Researcher: The nanobody covers a surface of strands, loops and a short helical stretch on a DUF3006 domain-containing protein from Halobacteria.

The target is: MPSDGKYTAVVDRFEEDLAVLLLERDGETVDDILLPKPELPESGRHQDAVLYVSVVDGEVRNATYKAEETDQRAERAQSRFDRLSQRPSESETEAGTDSER

The starting binder is: EVQLLESGGGEVQPGGSLRLSCAASGFTDGEYFESWYRQAPGKQREWVSYILPLGGEYYAESVKGRFTISRDNAKNTLYLQMSSLRAEDTAVYYCAKREVGDEDDDEITFKIVWGQGTLVTVKP

This is the structural model for those sequences.
Amino acid sequence: MPSDGKYTAVVDRFEEDLAVLLLERDGETVDDILLPKPELPESGRHQDAVLYVSVVDGEVRNATYKAEETDQRAERAQSRFDRLSQRPSESETEAGTDSER
Amino acid sequence: EVQLLESGGGEVQPGGSLRLSCAASGFTDGEYFESWYRQAPGKQREWVSYILPLGGEYYAESVKGRFTISRDNAKNTLYLQMSSLRAEDTAVYYCAKREVGDEDDDEITFKIVWGQGTLVTVKP
């Protein structure tokens, strides 16, 4: 159960009507919390939604959907995926490319 | 003035049963998320069970099949029926009512009222 404080939360998944939120601090997952789906803001009722939450006594007191941060994380993940999918050309500039093949 | 008053705690043998009650007063009509929590000595408070306004019931894995949450709207009373009690169930049990305060598509704030707690002791 998370300690009191403010966290960035990411919706990891839904198990039936319960959302599993991963709580982050300093860019690292430090805990998780379960929240019934109706207790999320409507805009944040989806996987990978980023929210700011405040926790007191193990209870979420406020949850705010962060659309820009959600979009930014999705864009960064897509860009990282695109670069990794294109890496064959980077291999060609290594020792393998000196082989005139 | 809104209040939650728990009762029904006490000492019980392993394998025994207790029924906790949480009487609510002073709340306005509305939809409330109602819940039970517990706090063992030296540990953080942990969630035990929710009941949603439409009657959906949810349980922590550690109590599934042993505890049952229910509500009597005519008496404004929430119940927790505990059975097959174990030493690790020893704790102060709290009820809570959680009302949605401010809400829009991007933000929810909750107003939470806690009871004072009732002690359940399962003898070793």
């Amino acid at each position: 159960m998370p300690s009191d404080g403010k966290y960035t939360a990411v919706v990891d998944r839904f198990e039936e009507d319960l959302a599993v939120l991963l709580l982050e601090r300093d860019g690292e997952t430090v805990d998780d919390i379960l929240l019934p789906k109706p207790e999320l803001p409507e805009s944040g009722r989806h996987q990978d939604a980023v929210l700011y939450v405040s926790v007191v006594d193990g209870e979420v007191r406020n949850a705010t959907y962060k659309a820009e941060e959600t979009d930014q994380r999705a864009e960064r993940a897509q860009s990282r995926f695109d670069r990794l999918s294109q890496r064959p050309s980077e291999s060609e500039t290594e020792a393998g490319t000196d082989s005139e093949r | 003035e809104v209040q939650l008053l728990e009762s029904g705690g006490g000492e019980v043998q392993p394998g025994g049963s207790l029924r906790l009650s949480c009487a609510a007063s002073g709340f306005t009509d509305g939809e409330y998320f109602e819940s039970w929590y517990r706090q063992a000595p030296g540990k953080q408070r942990e969630w035990v069970s929710y009941i949603l306004p439409l009657g959906g019931e949810y349980y922590a894995e550690s109590v599934k099949g042993r505890f049952t949450i229910s509500r009597d709207n005519a008496k404004n009373t929430l119940y927790l029926q505990m059975s097959s009690l174990r030493a690790e169930d020893t704790a102060v049990y709290y009820c809570a009512k959680r009302e949605v305060g401010d809400e829009d598509d991007d933000e929810i704030t909750f107003k939470i009222v806690w009871g004072q707690g009732t002690l359940v002791t399962v003898k070793p």

Modeller: That surface mixes acidic side chains with prolines. Every structure and binding verdict here comes from computation, not experiment. Numbering is sequential along each chain, rather than by antibody convention.

Researcher: What does Arg98→Phe do in the binder's CDR3?

Modeller: Computed binding goes down sharply. Arginine forms salt bridges with target Glu39 and Glu59, which phenylalanine cannot make, and the variant has no reliable placement. Either lost charge or the ring's bulk could contribute.

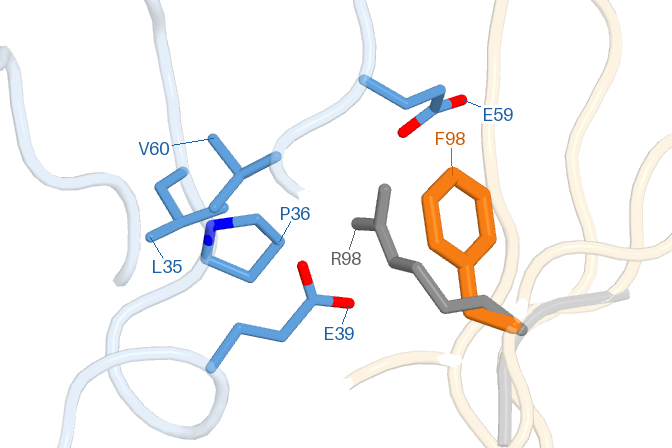
Arg98→Phe overlaid near target Glu39 and Glu59, with the old side chain gray, the new orange and target residues blue. Throughout, dashed lines are the polar contacts of just the one model drawn; a bond that most other predictions lack is treated as absent in the text.

Researcher: And Tyr50→Met in CDR2, with Asp106→Val and Phe110→Met in CDR3?

Modeller: That ranks lower. Originally, Tyr50 rests on target Pro36, Asp106 hydrogen-bonds to target Ser43, and Phe110 lies against target Glu39, Val60 and Arg61. Two rings and a polar group go together, and the new arrangement is uncertain.

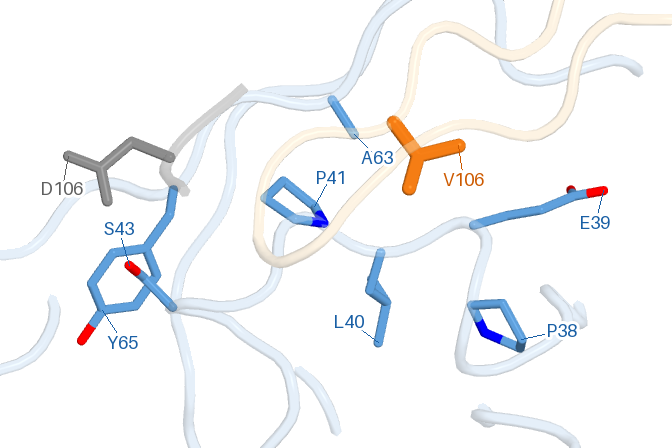
Asp106→Val overlaid near target Ser43 and Tyr65.

Researcher: What about Ile108→Val alone, in CDR3?

Modeller: The ranking is about the same. One carbon shorter, valine loses target Glu39 but keeps target Pro41 and the backbone hydrogen bond to Ala63, so that carbon seems dispensable. The starting design remains the current lead.

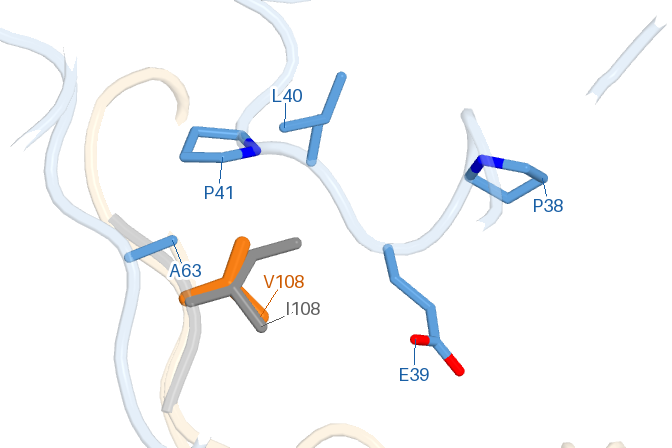
Ile108→Val beside target Glu39, Pro41 and Ala63.

Researcher: Suppose Ile108→Val comes with Glu107→Pro and, in CDR1, Phe33→Tyr?

Modeller: It is far less likely to bind, by the model. Phe33 normally meets target Pro38 and Glu39, while Glu107 hydrogen-bonds to target Asn62. No dependable structure emerges, but valine's neutrality alone casts suspicion on the added hydroxyl or proline's constrained backbone.

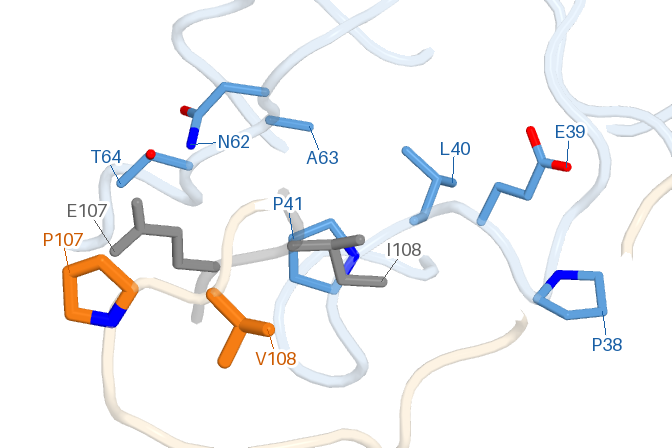
Ile108→Val and Glu107→Pro overlaid near target Pro41, Asn62 and Thr64.

Researcher: How do Arg98→Thr and Asp105→Pro fare in CDR3?

Modeller: They rank worse. Threonine cannot replace arginine's salt bridges, and proline stiffens a position whose backbone bonds to target Glu42 and Ser43. The resulting contacts are unclear.

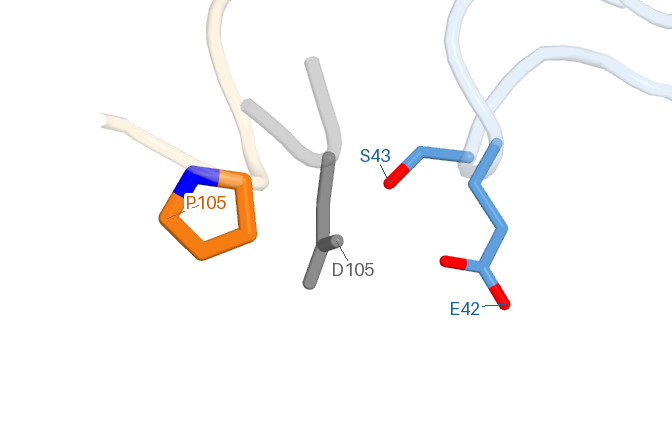
Asp105→Pro overlaid near target Glu42 and Ser43.

Researcher: And Asp105→Pro with Ile108→Val?

Modeller: Computed binding holds roughly level, and neither is kept. Pro105 preserves the backbone bonds to target Glu42 and Ser43, while Val108 sits against target Pro41 and Ala63. This suggests Thr98 is the previous variant's liability.

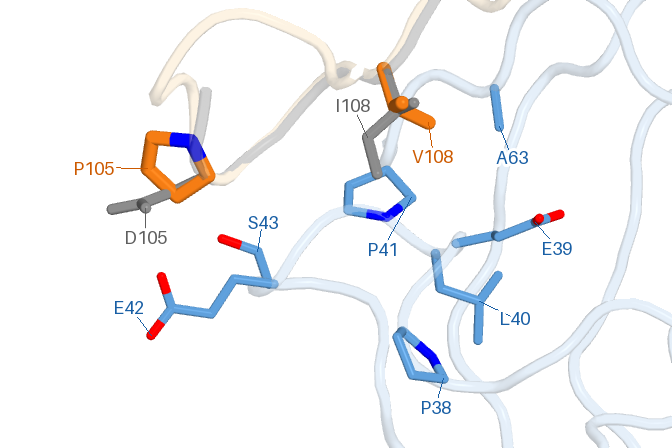
Ile108→Val and Asp105→Pro beside target Pro41, Glu42 and Ser43.

Researcher: What happens with Tyr58→Glu in CDR2?

Modeller: It is computed to be unfavorable. Tyrosine leans on target Asp17 and hydrogen-bonds to it. Glutamate's placement is uncertain, but repulsion from target Glu16 and Asp17 is plausible.

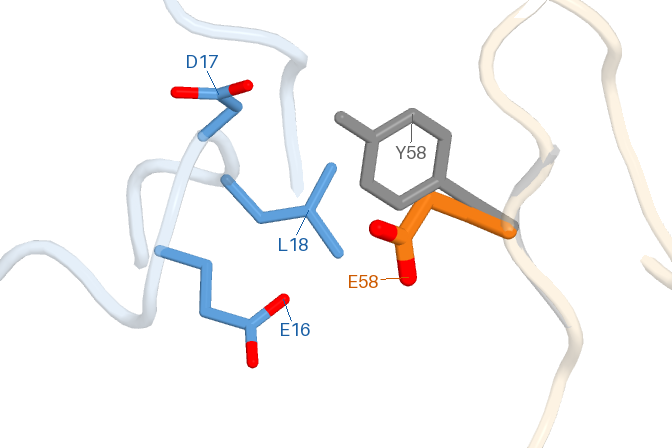
Tyr58→Glu overlaid near target Glu16, Asp17 and Leu18.

Researcher: Take Tyr58→Leu, Arg98→Ile, Glu107→Thr and Phe110→Leu together.

Modeller: This variant ranks higher and becomes the current lead. Leu58 still meets target Asp17, without the hydrogen bond. Ile98 only grazes target Glu39, Thr107 gives up the bond to target Asn62, and Leu110 retains target Glu39 and Arg61. These thinner contacts don't explain the gain, but Arg98's salt bridges appear dispensable in this combination.

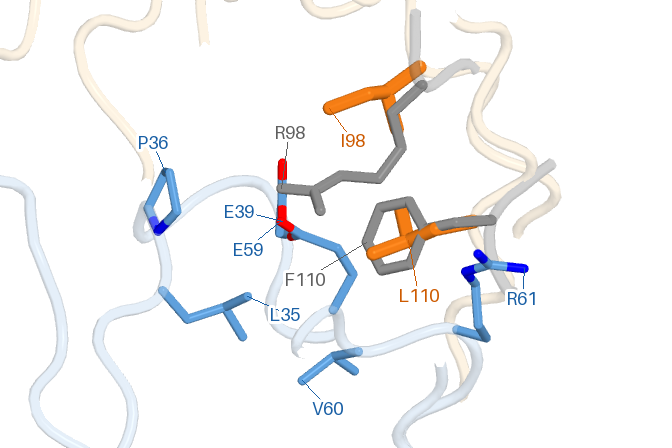
Phe110→Leu and Arg98→Ile beside target Glu39, Glu59 and Arg61.

Researcher: From there, what does Asp105→Glu do?

Modeller: Computed binding goes up, so it carries forward. The backbone bonds to target Glu42 and Ser43 persist, as does the nearby like charge of Glu42. The longer side chain may position its charge more comfortably, though the contacts show no difference.

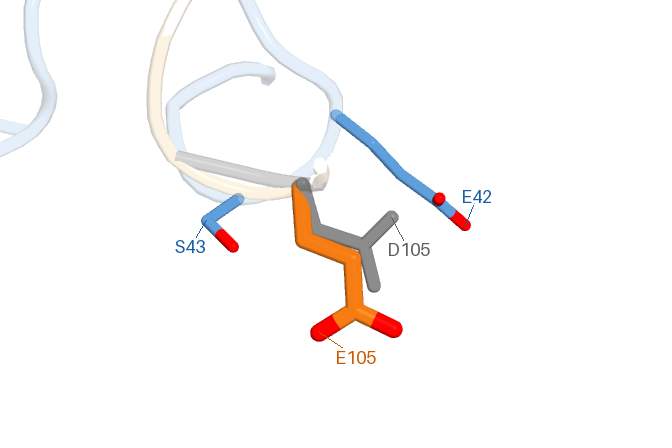
Asp105→Glu beside target Glu42 and Ser43.

Researcher: How about Leu52→Tyr in CDR2, with Thr107→Val, Ile108→His and Leu110→Lys?

Modeller: That ranks far lower. In the current lead, Leu52 touches target Pro38, Thr107 makes only glancing contacts, and Ile108 and Leu110 cover target Glu39 to Pro41, Val60 and Arg61. Polar replacements may spoil this packing, but there is no trustworthy pose to check.

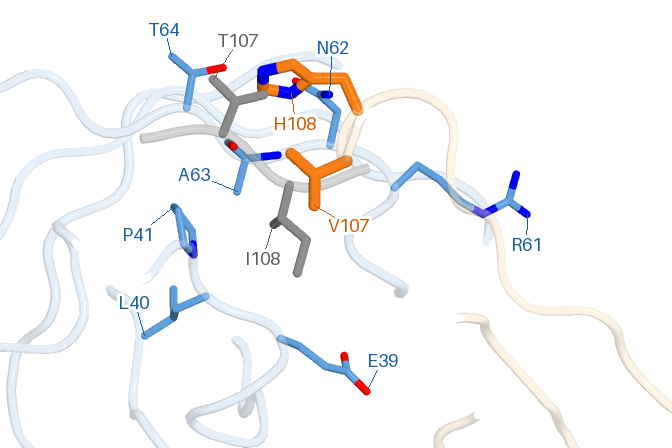
Ile108→His and Thr107→Val overlaid near target Pro41, Ala63 and Thr64.

Researcher: And Phe33→Val with Ile112→Thr in CDR3?

Modeller: The variant is far more likely to bind, by the model, and becomes the current lead. Val33 keeps target Glu39 but releases Pro38, and Thr112 adds a hydrogen bond to target Glu59. Binder Pro53 now reaches target Pro38, and binder Leu52 gains target Asp17 and Pro36. Removing the ring may let CDR2 settle closer, though neither mutation is isolated.

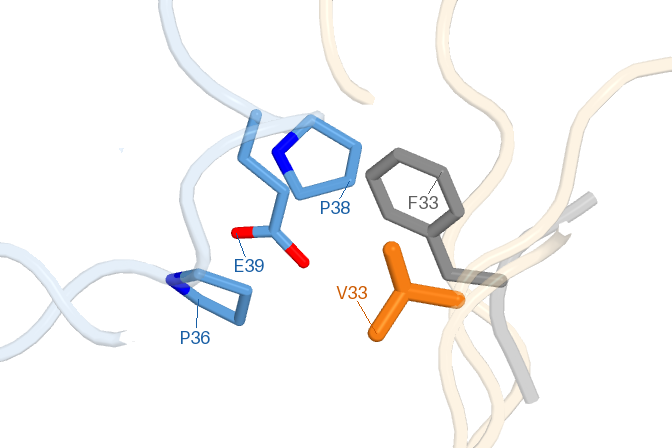
Phe33→Val beside target Pro36, Pro38 and Glu39.

Researcher: What of Ile98→His, Thr109→Glu and Leu110→Arg, all in CDR3?

Modeller: Computed binding goes down steeply. Arg110 gains salt bridges with target Glu39 and Glu59, but His98 only brushes target Glu39, and Glu109 loses threonine's hydrogen bond to target Asn62. The binder shifts, and CDR2 comes off target Pro38. Charge pairing apparently cannot offset the lost fit.

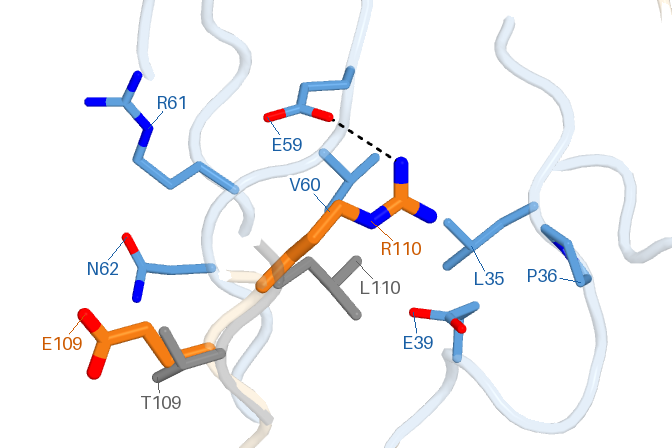
Leu110→Arg and Thr109→Glu beside target Glu39, Glu59 and Asn62.

Researcher: Consider Leu52→Phe, Leu58→Val and Ile108→Val.

Modeller: They rank much worse. Phe52 loses target Asp17 and Pro36, Val58 keeps target Leu18 but loses Glu16 and Asp17, and Val108 leaves target Glu39. Reduced CDR2 coverage is the likelier cause, given Val108's earlier neutrality.

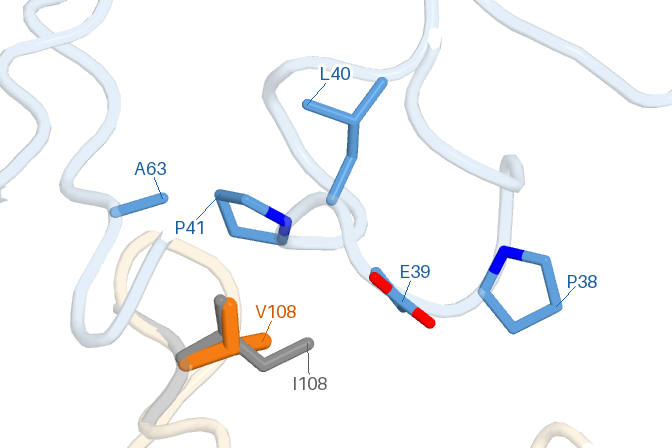
Ile108→Val beside target Leu40, Pro41 and Ala63.

Researcher: What about Glu31→Asp in CDR1, plus Asp106→Ser, Thr107→Pro and Thr112→Arg?

Modeller: The set is computed to be strongly unfavorable. Glu31 and Thr107 hardly meet the target, whereas Asp106 and Thr112 hydrogen-bond to its Ser43 and Glu59, respectively. Those bonds may break, or proline may distort the loop; the binding geometry is unresolved.

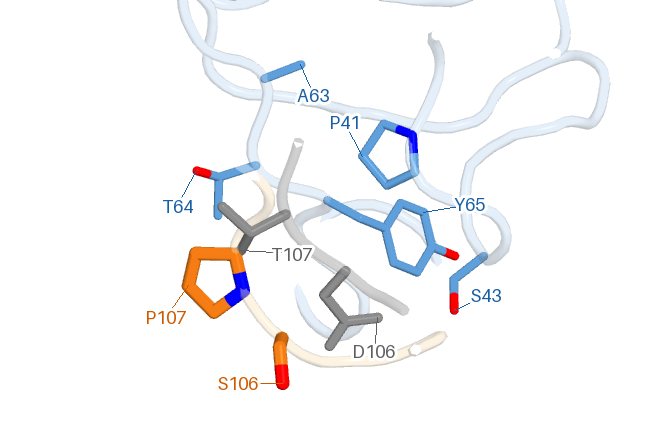
Asp106→Ser and Thr107→Pro overlaid near target Ser43, Thr64 and Tyr65.

Researcher: And Leu58→Ile, with Val100→Thr and Leu110→Met in CDR3?

Modeller: This ranks much lower. Ile58 loses target Glu16, Thr100 loses a faint contact with target Glu39, and Met110 adds target Asn62. Binder Thr112 and Trp114 both lose hydrogen bonds to target Glu59, which may outweigh methionine's extra reach.

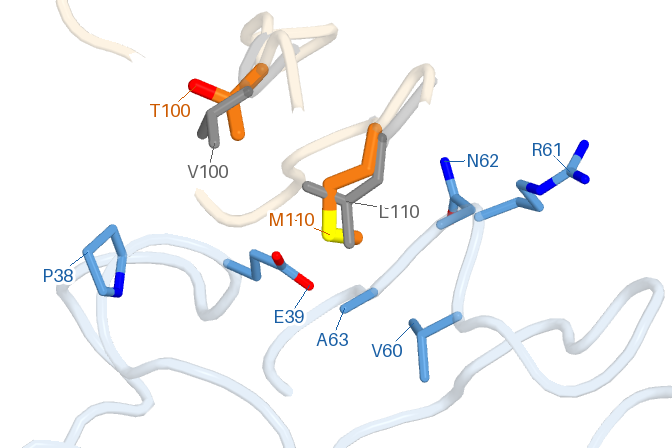
Leu110→Met and Val100→Thr beside target Pro38, Glu39 and Asn62.

Researcher: How do Leu58→Tyr, Asp106→Glu and Ile108→Val compare?

Modeller: By the model, they are much less likely to bind. Tyr58 meets only target Asp17, where leucine spans Glu16 to Leu18. Glu106 loses the bond to target Ser43, perhaps through excess length, and Val108 loses target Glu39 and Leu40.

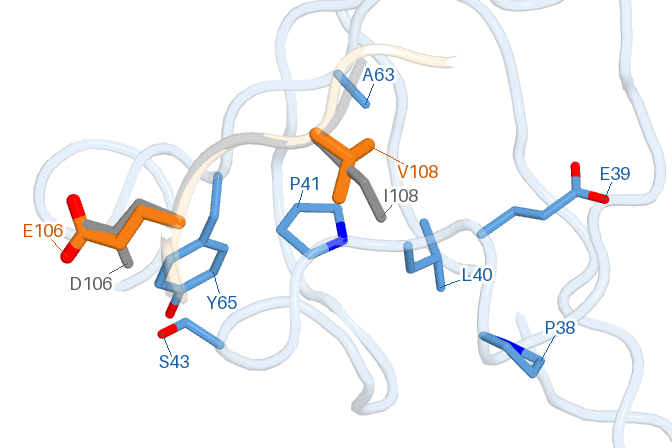
Ile108→Val and Asp106→Glu beside target Pro41, Ser43 and Tyr65.

Researcher: What follows from Glu57→Tyr in CDR2 with Leu110→Ile?

Modeller: Computed binding goes down. Neither residue at 57 steadily touches the target, and Ile110 keeps leucine's partners. Elsewhere, binder Val100 gains packing, but Val33 loses target Glu39, Leu52 loses target Pro36, and Thr112's bond to target Glu59 disappears. Different branching may nudge the interface.

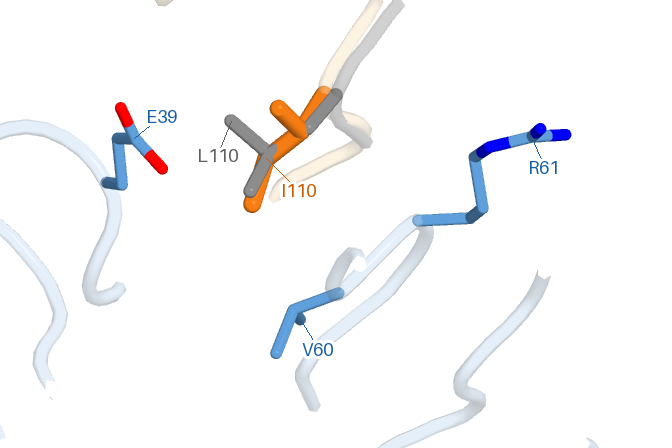
Leu110→Ile beside target Glu39, Val60 and Arg61.

Researcher: And Gly56→Thr in CDR2, with Val100→Ile and Ile108→Val?

Modeller: That is computed to be favorable, making it the current lead. Ile100 rests against target Pro38 and Glu39, which valine only skims, and Thr56 lightly touches target Asp17. Val108 leaves target Glu39 but gains a backbone hydrogen bond to Asn62. Ile100 may cover what Val108 vacates, though the credit cannot be divided.

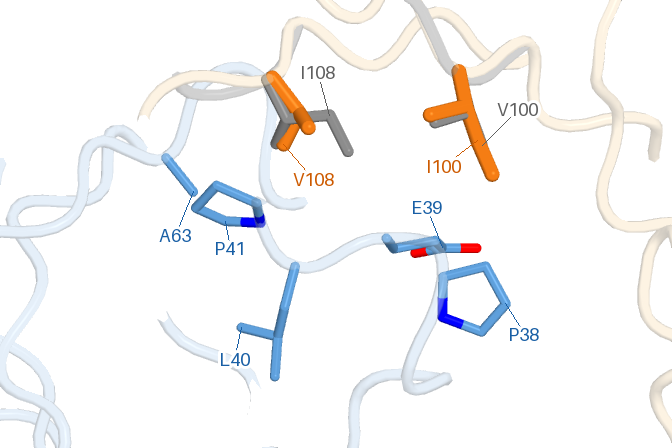
Ile108→Val and Val100→Ile beside target Pro38, Glu39 and Pro41.

Researcher: What does Thr112→Gln do?

Modeller: The ranking scarcely moves, so threonine stays. Glutamine exchanges the hydrogen bond to target Glu59 for bonds to target Arg61 and the Val60 backbone, seemingly an even trade.

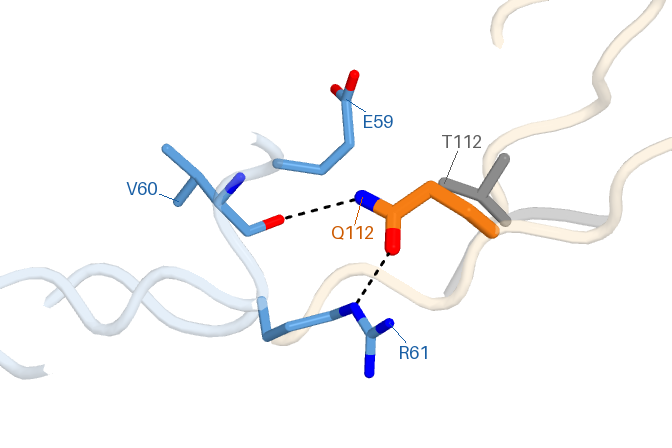
Thr112→Gln beside target Glu59, Val60 and Arg61.

Researcher: Which design ranks best overall?

Modeller: The one carrying Phe33→Val, Gly56→Thr, Tyr58→Leu, Arg98→Ile, Val100→Ile, Asp105→Glu, Glu107→Thr, Ile108→Val, Phe110→Leu and Ile112→Thr. It ranks far higher than the start, with a confidently predicted interface.

Its sequence is: EVQLLESGGGEVQPGGSLRLSCAASGFTDGEYVESWYRQAPGKQREWVSYILPLGTELYAESVKGRFTISRDNAKNTLYLQMSSLRAEDTAVYYCAKIEIGDEDEDTVTLKTVWGQGTLVTVKP

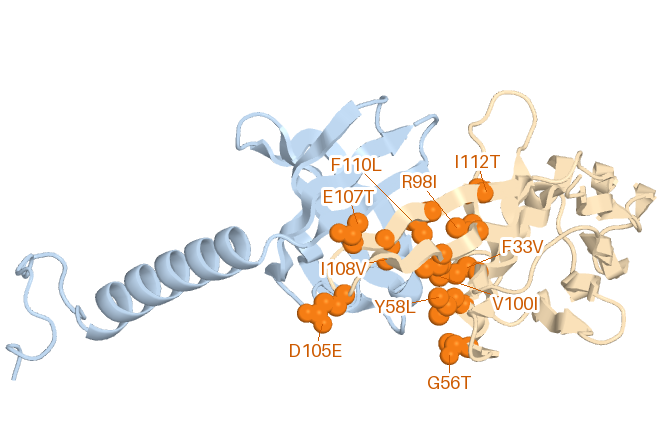
The whole complex, target pale blue and binder pale orange, with side chains that differ from the start as orange spheres.

Researcher: So what does this target want from a binder?

Modeller: The predictions favor a CDR3 whose backbone at 106, 108 and 110 pairs with the target strand at Tyr65, Ala63 and Arg61. Although the surface is acidic, aliphatic side chains suit the patch from target Pro38 to Pro41: binder Val33, Ile98, Ile100, Leu110, and valine or isoleucine at 108. Binder leucines at 52 and 58 together cover target Pro36, Pro38 and Glu16 to Leu18.

Polar groups belong where they have partners: binder Asp106 with target Ser43, Thr109 with target Asn62, and Thr112 and Trp114 with target Glu59. Glutamate is preferred over aspartate at binder 105.

In the binder, the predictions argue against phenylalanine at 98 and glutamate at 58. Proline at 107, positive charge at 110 and aromatic rings at 52 also look worth avoiding, though, like most of these preferences, that rests on combined mutations.